Nanobody designs against a bacterial HigA-family addiction module antidote protein

Target sequence: MDIYNPCHPGEILREEYLKPLGLSVTEAALKLGITRKTLSAIINERSGISPVMALKPAKAFNTTPDLWTGMQSQYDLWQAKQTTKLDDVQIMYG

Starting nanobody, numbered sequentially along the chain: QVQLVESGGGLVQVGGSLRLSCVVSGSDFRLHLVGWYRQAPGKRREMVADILGSRYIRYAGSVKGRFTISRDNAKKTSYLQMNNVKPEDTGVYYCRLESSDSYWGQGTQVTVSS

Co-folded model of the target and the binder:
Amino acid sequence: MDIYNPCHPGEILREEYLKPLGLSVTEAALKLGITRKTLSAIINERSGISPVMALKPAKAFNTTPDLWTGMQSQYDLWQAKQTTKLDDVQIMYG
Amino acid sequence: QVQLVESGGGLVQVGGSLRLSCVVSGSDFRLHLVGWYRQAPGKRREMVADILGSRYIRYAGSVKGRFTISRDNAKKTSYLQMNNVKPEDTGVYYCRLESSDSYWGQGTQVTVSS
């Protein structure tokens, strides 16, 4: 999968779920069983979605948890690629 | 009873264009990931593109810049616009809806001729 600058999972949660469903941060946090502070950090892209956290929107919105962990993994990998030097890593095949 | 029906497949010349459609029934379409996959004879089914809402869109490297995935939630339909097609794009194209379970259509054949 070749993904360029993938969306943060919080952007997707905010823009594709909360806004279209008309849910306030307070209302969504209550229904997700988390604090407003925790939800705000995620949807403002200051915090990622852990595997434990991924279970909650998966249940709430009838998705797989893999959707959320996959988004987070792709985002993290892209961010790491922008800043990580691999010059000290040696090829061990072929 | 979720059902997916692909259409729009057929014969297309190299460099040409074709638009595939996938109509979904029996689901809460708007909230779920819709994907297009393809399978050439003797090869594994591979992801081509998928879309969630208007902002989460992914493409396989081999089709990026040539194919465009979209969705119309009112019609519960996903589209795959295939431009500048190549012989390697030949295969059966499947639509997938991913919720807590995965649902697949029966596929539509695309054949690219030179």

All structures and binding outcomes here come from computation, not experiment.

The first design changed L to A at position 52 and S to L at position 54, both in CDR2, and was predicted to weaken binding greatly relative to the starting nanobody, the initial reference. L52 had packed against the target's Y17 and L67, and S54 had hydrogen-bonded to its E16. The variant could not be placed reliably. Lost hydrophobic packing or the lost hydroxyl could have been responsible.

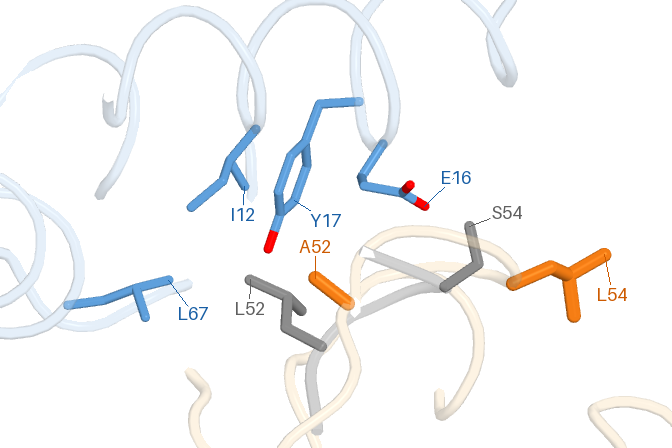
L to A at position 52 and S to L at position 54 near the target's E16, Y17 and L67, with old side chains gray, new ones orange and target residues blue. These views use one predicted model apiece and draw its polar contacts as dashes; the text counts only contacts that most of the models share.

Changing L to R at position 31, G to N at 53 and S to P at 99 lowered predicted affinity. In CDR1, R31 kept the backbone hydrogen bond to the target's Y17 but lost leucine's packing on that ring. N53 bonded to the target's E16, while P99, in CDR3, only grazed its N62. The binder's L52 also left Y17 and L67, so lost nonpolar contact may have outweighed the gains.

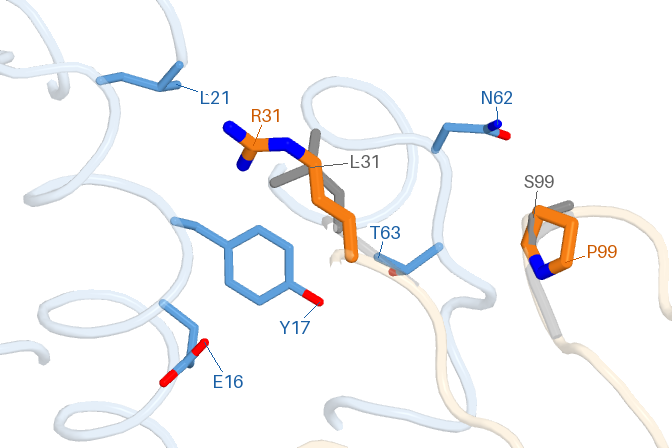
L to R at position 31 and S to P at position 99, with the target's Y17 and N62.

S to Q at position 100, in CDR3, was predicted to be harmless. Serine had bonded to the target's N62 through both backbone and side chain. Glutamine kept a backbone bond, packed on N62 and reached the backbone of the target's A58, apparently an even trade. The reference stayed the same.

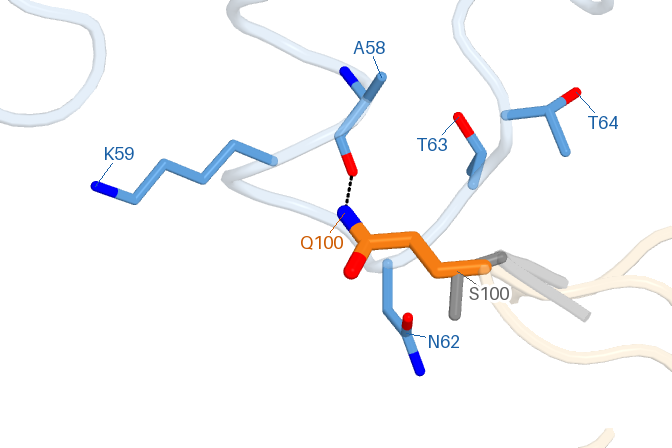
S to Q at position 100, with the target's A58 and N62.

With G to K at position 53, the nanobody was far less likely to bind, by the model. Glycine had lain at the edge of the target's E16. Lysine might have paired with that acid, but no dependable pose emerged to explain the result. Perhaps this CDR2 loop accommodated a long side chain poorly.

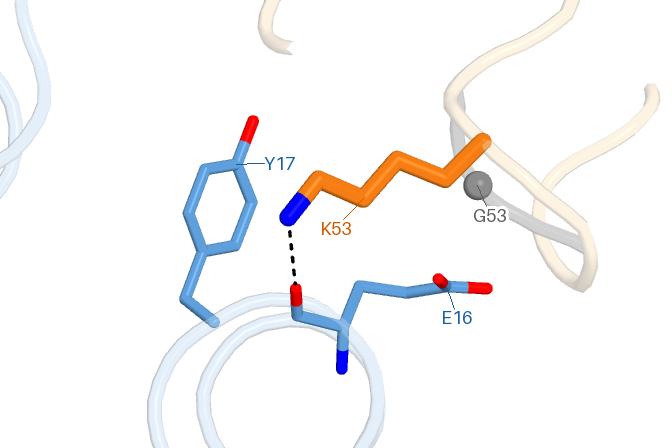
G to K at position 53, beside the target's E16 and Y17.

The next design combined L to W at position 31, H to Q at 32 and R to L at 55, and was predicted to strengthen binding. The broad W31 ring extended the packing from the target's Y17 to P20 and L21. Q32 lost histidine's bond to the backbone of the target's N62. In CDR2, L55 gave up salt bridges to the target's E11 and E15 but still packed against them and added I12. Greater nonpolar burial plausibly helped, though no change could be credited alone. This became the reference.

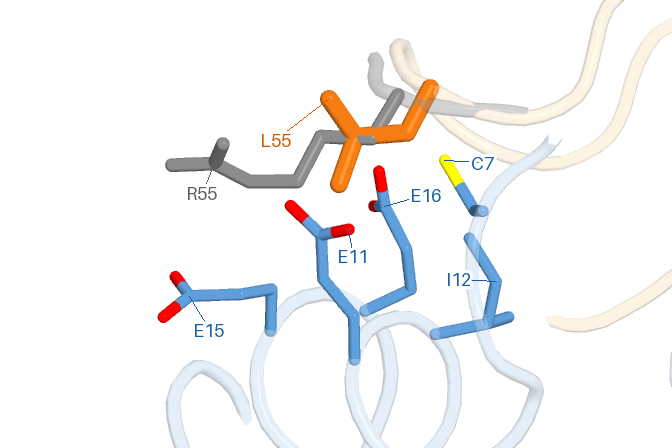
R to L at position 55, with the target's E11, I12, E15 and E16.

Predicted affinity rose with S to R at position 54 and S to R at position 100. R54 traded serine's side-chain bond to the target's E16 for a salt bridge with E15, keeping the backbone bond to E16. R100 likewise held its backbone bond to the target's N62 and replaced a side-chain bond with packing. Positive charge may have suited the acidic helix near position 54, but the contributions were not separated. Both arginines were carried forward.

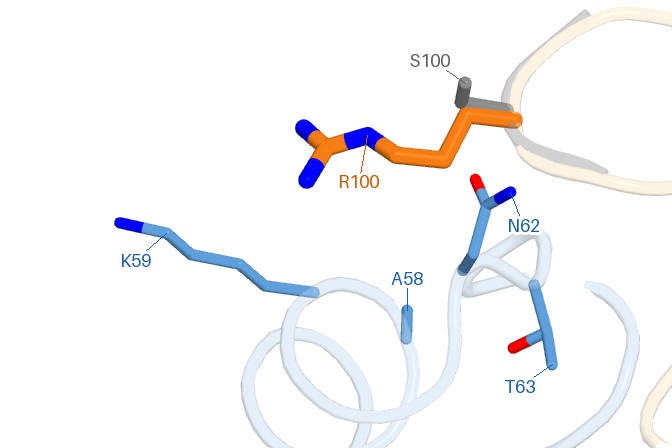
S to R at position 100, with the target's K59, N62 and T63.

R to L at position 30, in CDR1, together with L to F at position 55 was predicted to impair binding severely. R30 had only brushed the target's P20, and leucine made no lasting contact. F55 still lay against the target's E15 and E16 but lost E11. The rigid ring may have fitted this helix less well, although a cost at position 30 could not be excluded.

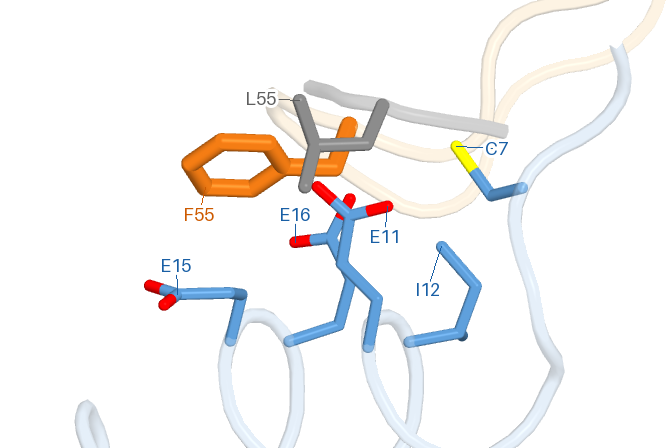
L to F at position 55, with the target's E11, E15 and E16.

L to P at position 33, in CDR1, was predicted to be helpful. Leucine had hardly reached the target's L67, whereas proline packed against it. The binder's Q32 gained a bond to the backbone of the target's F61, L52 moved from L67 toward E16, and L55 picked up C7. Proline restricts backbone motion and may have held CDR1 in a suitable shape. The design became the reference.

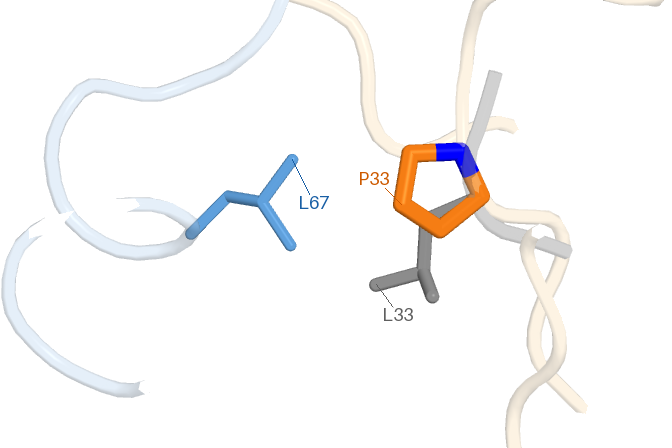
L to P at position 33, beside the target's L67.

A design with R to Y at position 30 and Y to T at position 56 was predicted to weaken binding sharply. Y30 found no stable partner. In CDR2, Y56 had covered the target's L67 and M71, while the smaller threonine contacted I12 and E16 instead. The pose shifted, pulling the binder's W31 off Y17 and Q32 off F61. Loss of an aromatic anchor was a plausible cause, though it was not isolated.

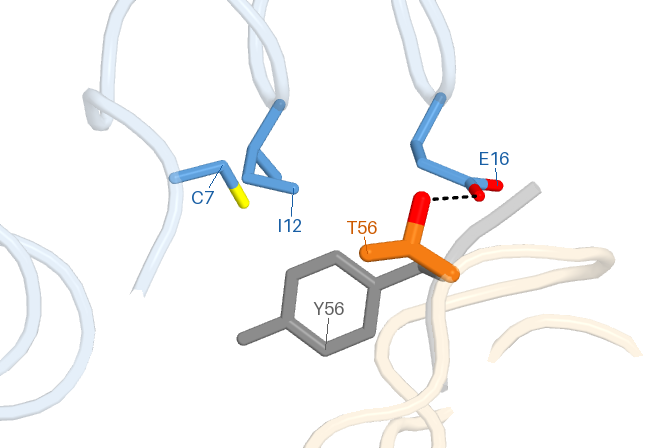
Y to T at position 56, with the target's I12 and E16 and the old binder laid onto the new pose.

G to K at position 53, this time with R to K at position 58, was predicted to be harmful. K53 packed on the target's E16 without forming a salt bridge, and the binder's L52 lost its contact there. K58, in CDR2, lay on the target's M1 and I3 just as arginine had. The earlier result made K53 the likelier cause.

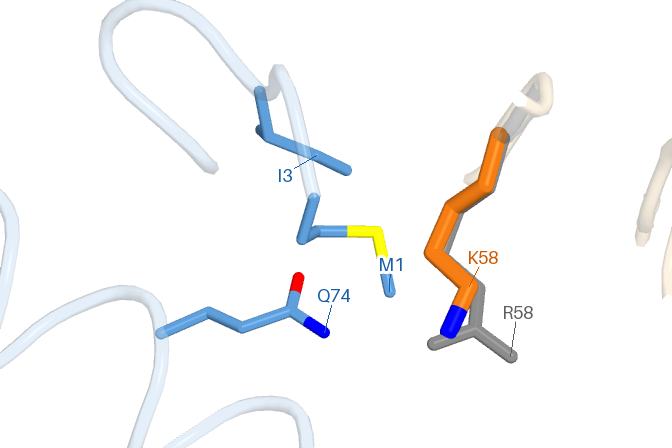
R to K at position 58, with the target's M1 and I3.

Predicted affinity held steady with G to S at position 53. Serine added a hydrogen bond to the target's E16, but the binder's R54 and L55 lost their backbone bonds to that residue. A small side chain seemed tolerable, merely exchanging bonds, and the reference kept glycine.

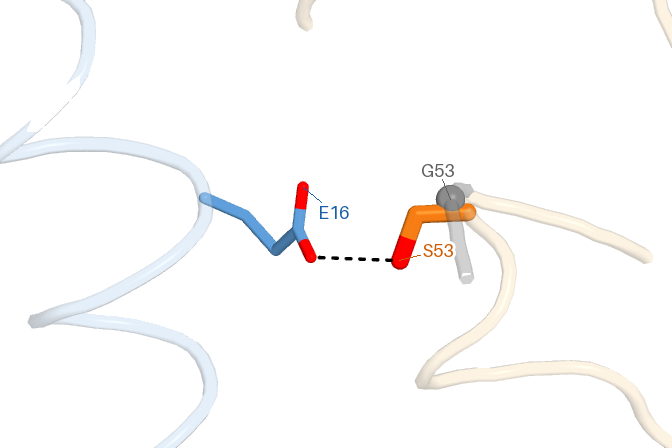
G to S at position 53, beside the target's E16.

Y to F at position 59, in CDR2, was predicted to be neutral. Tyrosine had skimmed the target's M1 and D2, and phenylalanine skimmed only M1. The hydroxyl apparently mattered little at this rim.

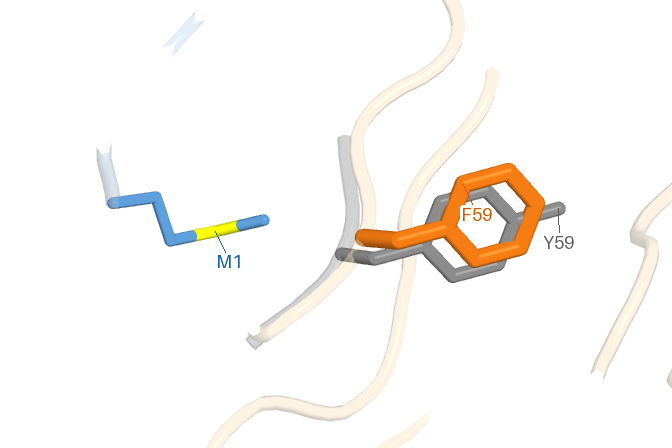
Y to F at position 59, near the target's M1.

R to M at position 100 left the nanobody about as likely to bind, by the model. Arginine had packed along the target's K59, N62 and T63, with a backbone bond to N62. Methionine settled on the target's A58 and P65 instead, suggesting that the charge was dispensable.

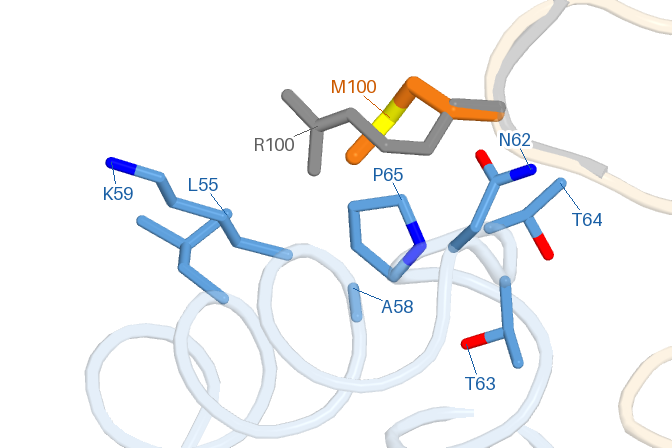
R to M at position 100, with the target's A58, K59, N62, T63 and P65.

R to A at position 54 was predicted to be harmless. In the current reference, R54 no longer bridged to the target's E15 and made only its backbone bond to E16. Alanine scarcely met E16, so the arginine seemed to contribute little by this stage.

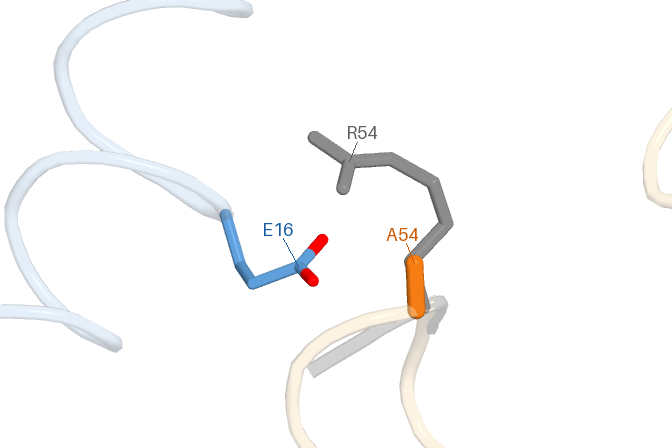
R to A at position 54, beside the target's E16.

After R to K at position 100, predicted affinity was essentially unchanged. Lysine retained the charge but gave up arginine's packing and backbone bond, just skirting the target's N62, T63 and T64. Those lost contacts appeared to carry little weight.

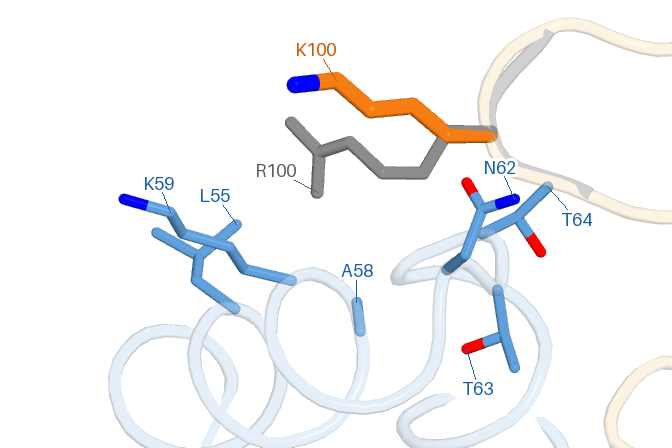
R to K at position 100, with the target's N62, T63 and T64.

R to Q at position 100 was predicted neither to improve nor to impair binding. Glutamine packed on the target's N62 and bonded to the backbone of A58 and T63, in place of arginine's bond to N62. With positions 54 and 100 both so tolerant, the earlier gain from the arginine pair had no clear explanation. Both remained in the reference.

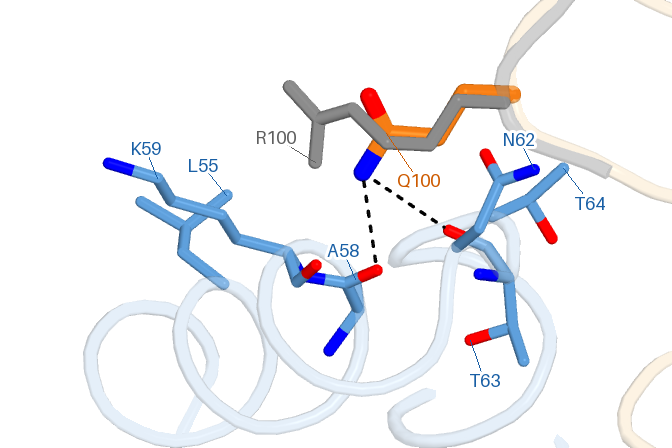
R to Q at position 100, with the target's A58, N62 and T63.

Predicted affinity fell steeply with W to D at position 31, L to R at 55 and S to Y at 99. D31 abandoned the target's Y17, P20 and L21, a nonpolar patch ill suited to a carboxylate. R55 kept the backbone bond to the target's E16 but lost leucine's packing and did not recover the original salt bridges. Y99 packed on the target's N62, and the whole pose shifted. Stripping hydrophobic contact from both CDR1 and CDR2 probably accounted for much of the loss.

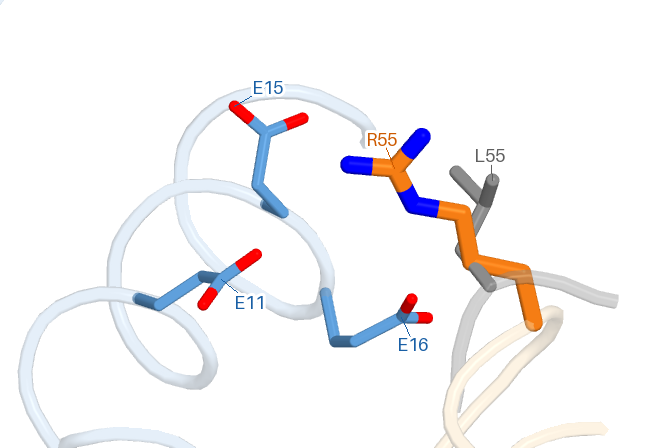
L to R at position 55, with the target's E11, E15 and E16 and the old binder laid onto the new pose.

W to T at position 31 with Q to S at position 32 was predicted to leave binding about the same. T31 lost the target's P20 and L21 but kept its packing and backbone bond at Y17, and it packed on and bonded to F61. S32 held the bond to the backbone of the target's N62 while losing that to F61. Smaller residues could apparently serve if these attachments survived. The reference was retained.

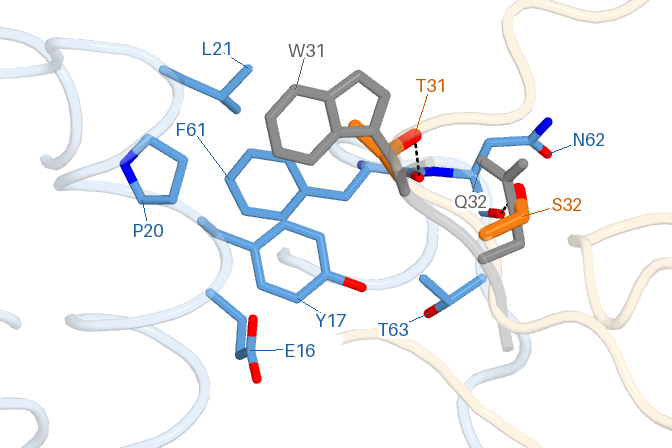
W to T at position 31 and Q to S at position 32, with the target's Y17, P20, L21, F61 and N62.

Q to N at position 32 with S to K at position 99 was predicted to weaken binding. The shorter N32 still bonded to the backbone of the target's N62 but missed F61, and this time position 31 did not take over that bond. K99, like serine, only grazed the target's N62 to T64 loop, while the binder's E98 gained a bond to T64. Either the missing F61 bond or the lysine may have been costly.

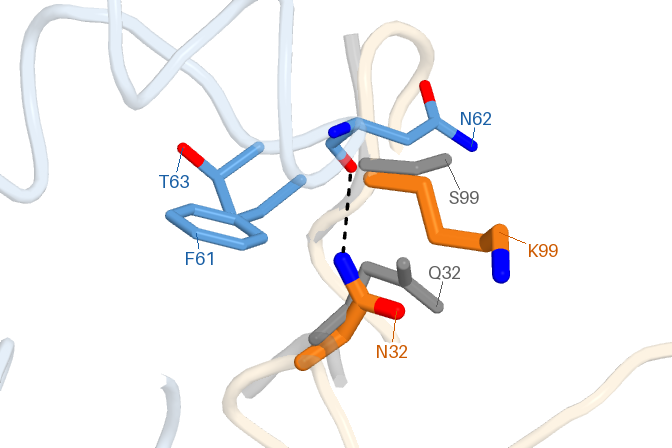
Q to N at position 32 and S to K at position 99, with the target's F61, N62 and T63.

The best design overall was the reference carrying W31, Q32, P33, R54, L55 and R100. It had a confidently modelled interface and was predicted to bind far better than the starting nanobody.

Final sequence: QVQLVESGGGLVQVGGSLRLSCVVSGSDFRWQPVGWYRQAPGKRREMVADILGRLYIRYAGSVKGRFTISRDNAKKTSYLQMNNVKPEDTGVYYCRLESRDSYWGQGTQVTVSS

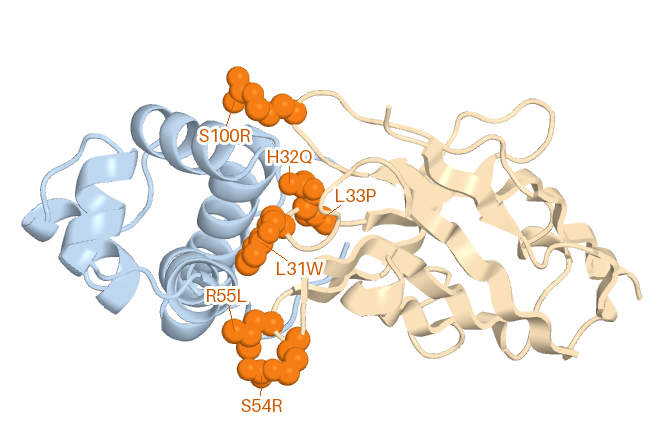
The whole final complex, with the target pale blue, the binder pale orange and side chains that differ from the start as orange spheres.

The predictions favored nonpolar packing supported by backbone hydrogen bonds. Binder position 31 did best with an uncharged residue against the target's Y17, either tryptophan or, alongside S32, threonine, with CDR1 bonding to the backbone of F61 and N62. Proline at binder position 33, against the target's L67, was the only change predicted to help on its own. In CDR2, the favored arrangement had L52 on the target's E16 and Y17, L55 along C7, E11, I12 and E15, and an aromatic Y56 over L67 and M71. The binder's M47 and R58 covered the target's N-terminus.

Binder positions 54, 59 and 100 tolerated the single changes tried, and position 53 was best kept to glycine or serine. Lysine at 53 was the clearest thing to avoid. The predictions also disfavored designs that put a charge at 31, shrank 52 or 56, or replaced R30, L55 or S99, although those changes were only tested in combination.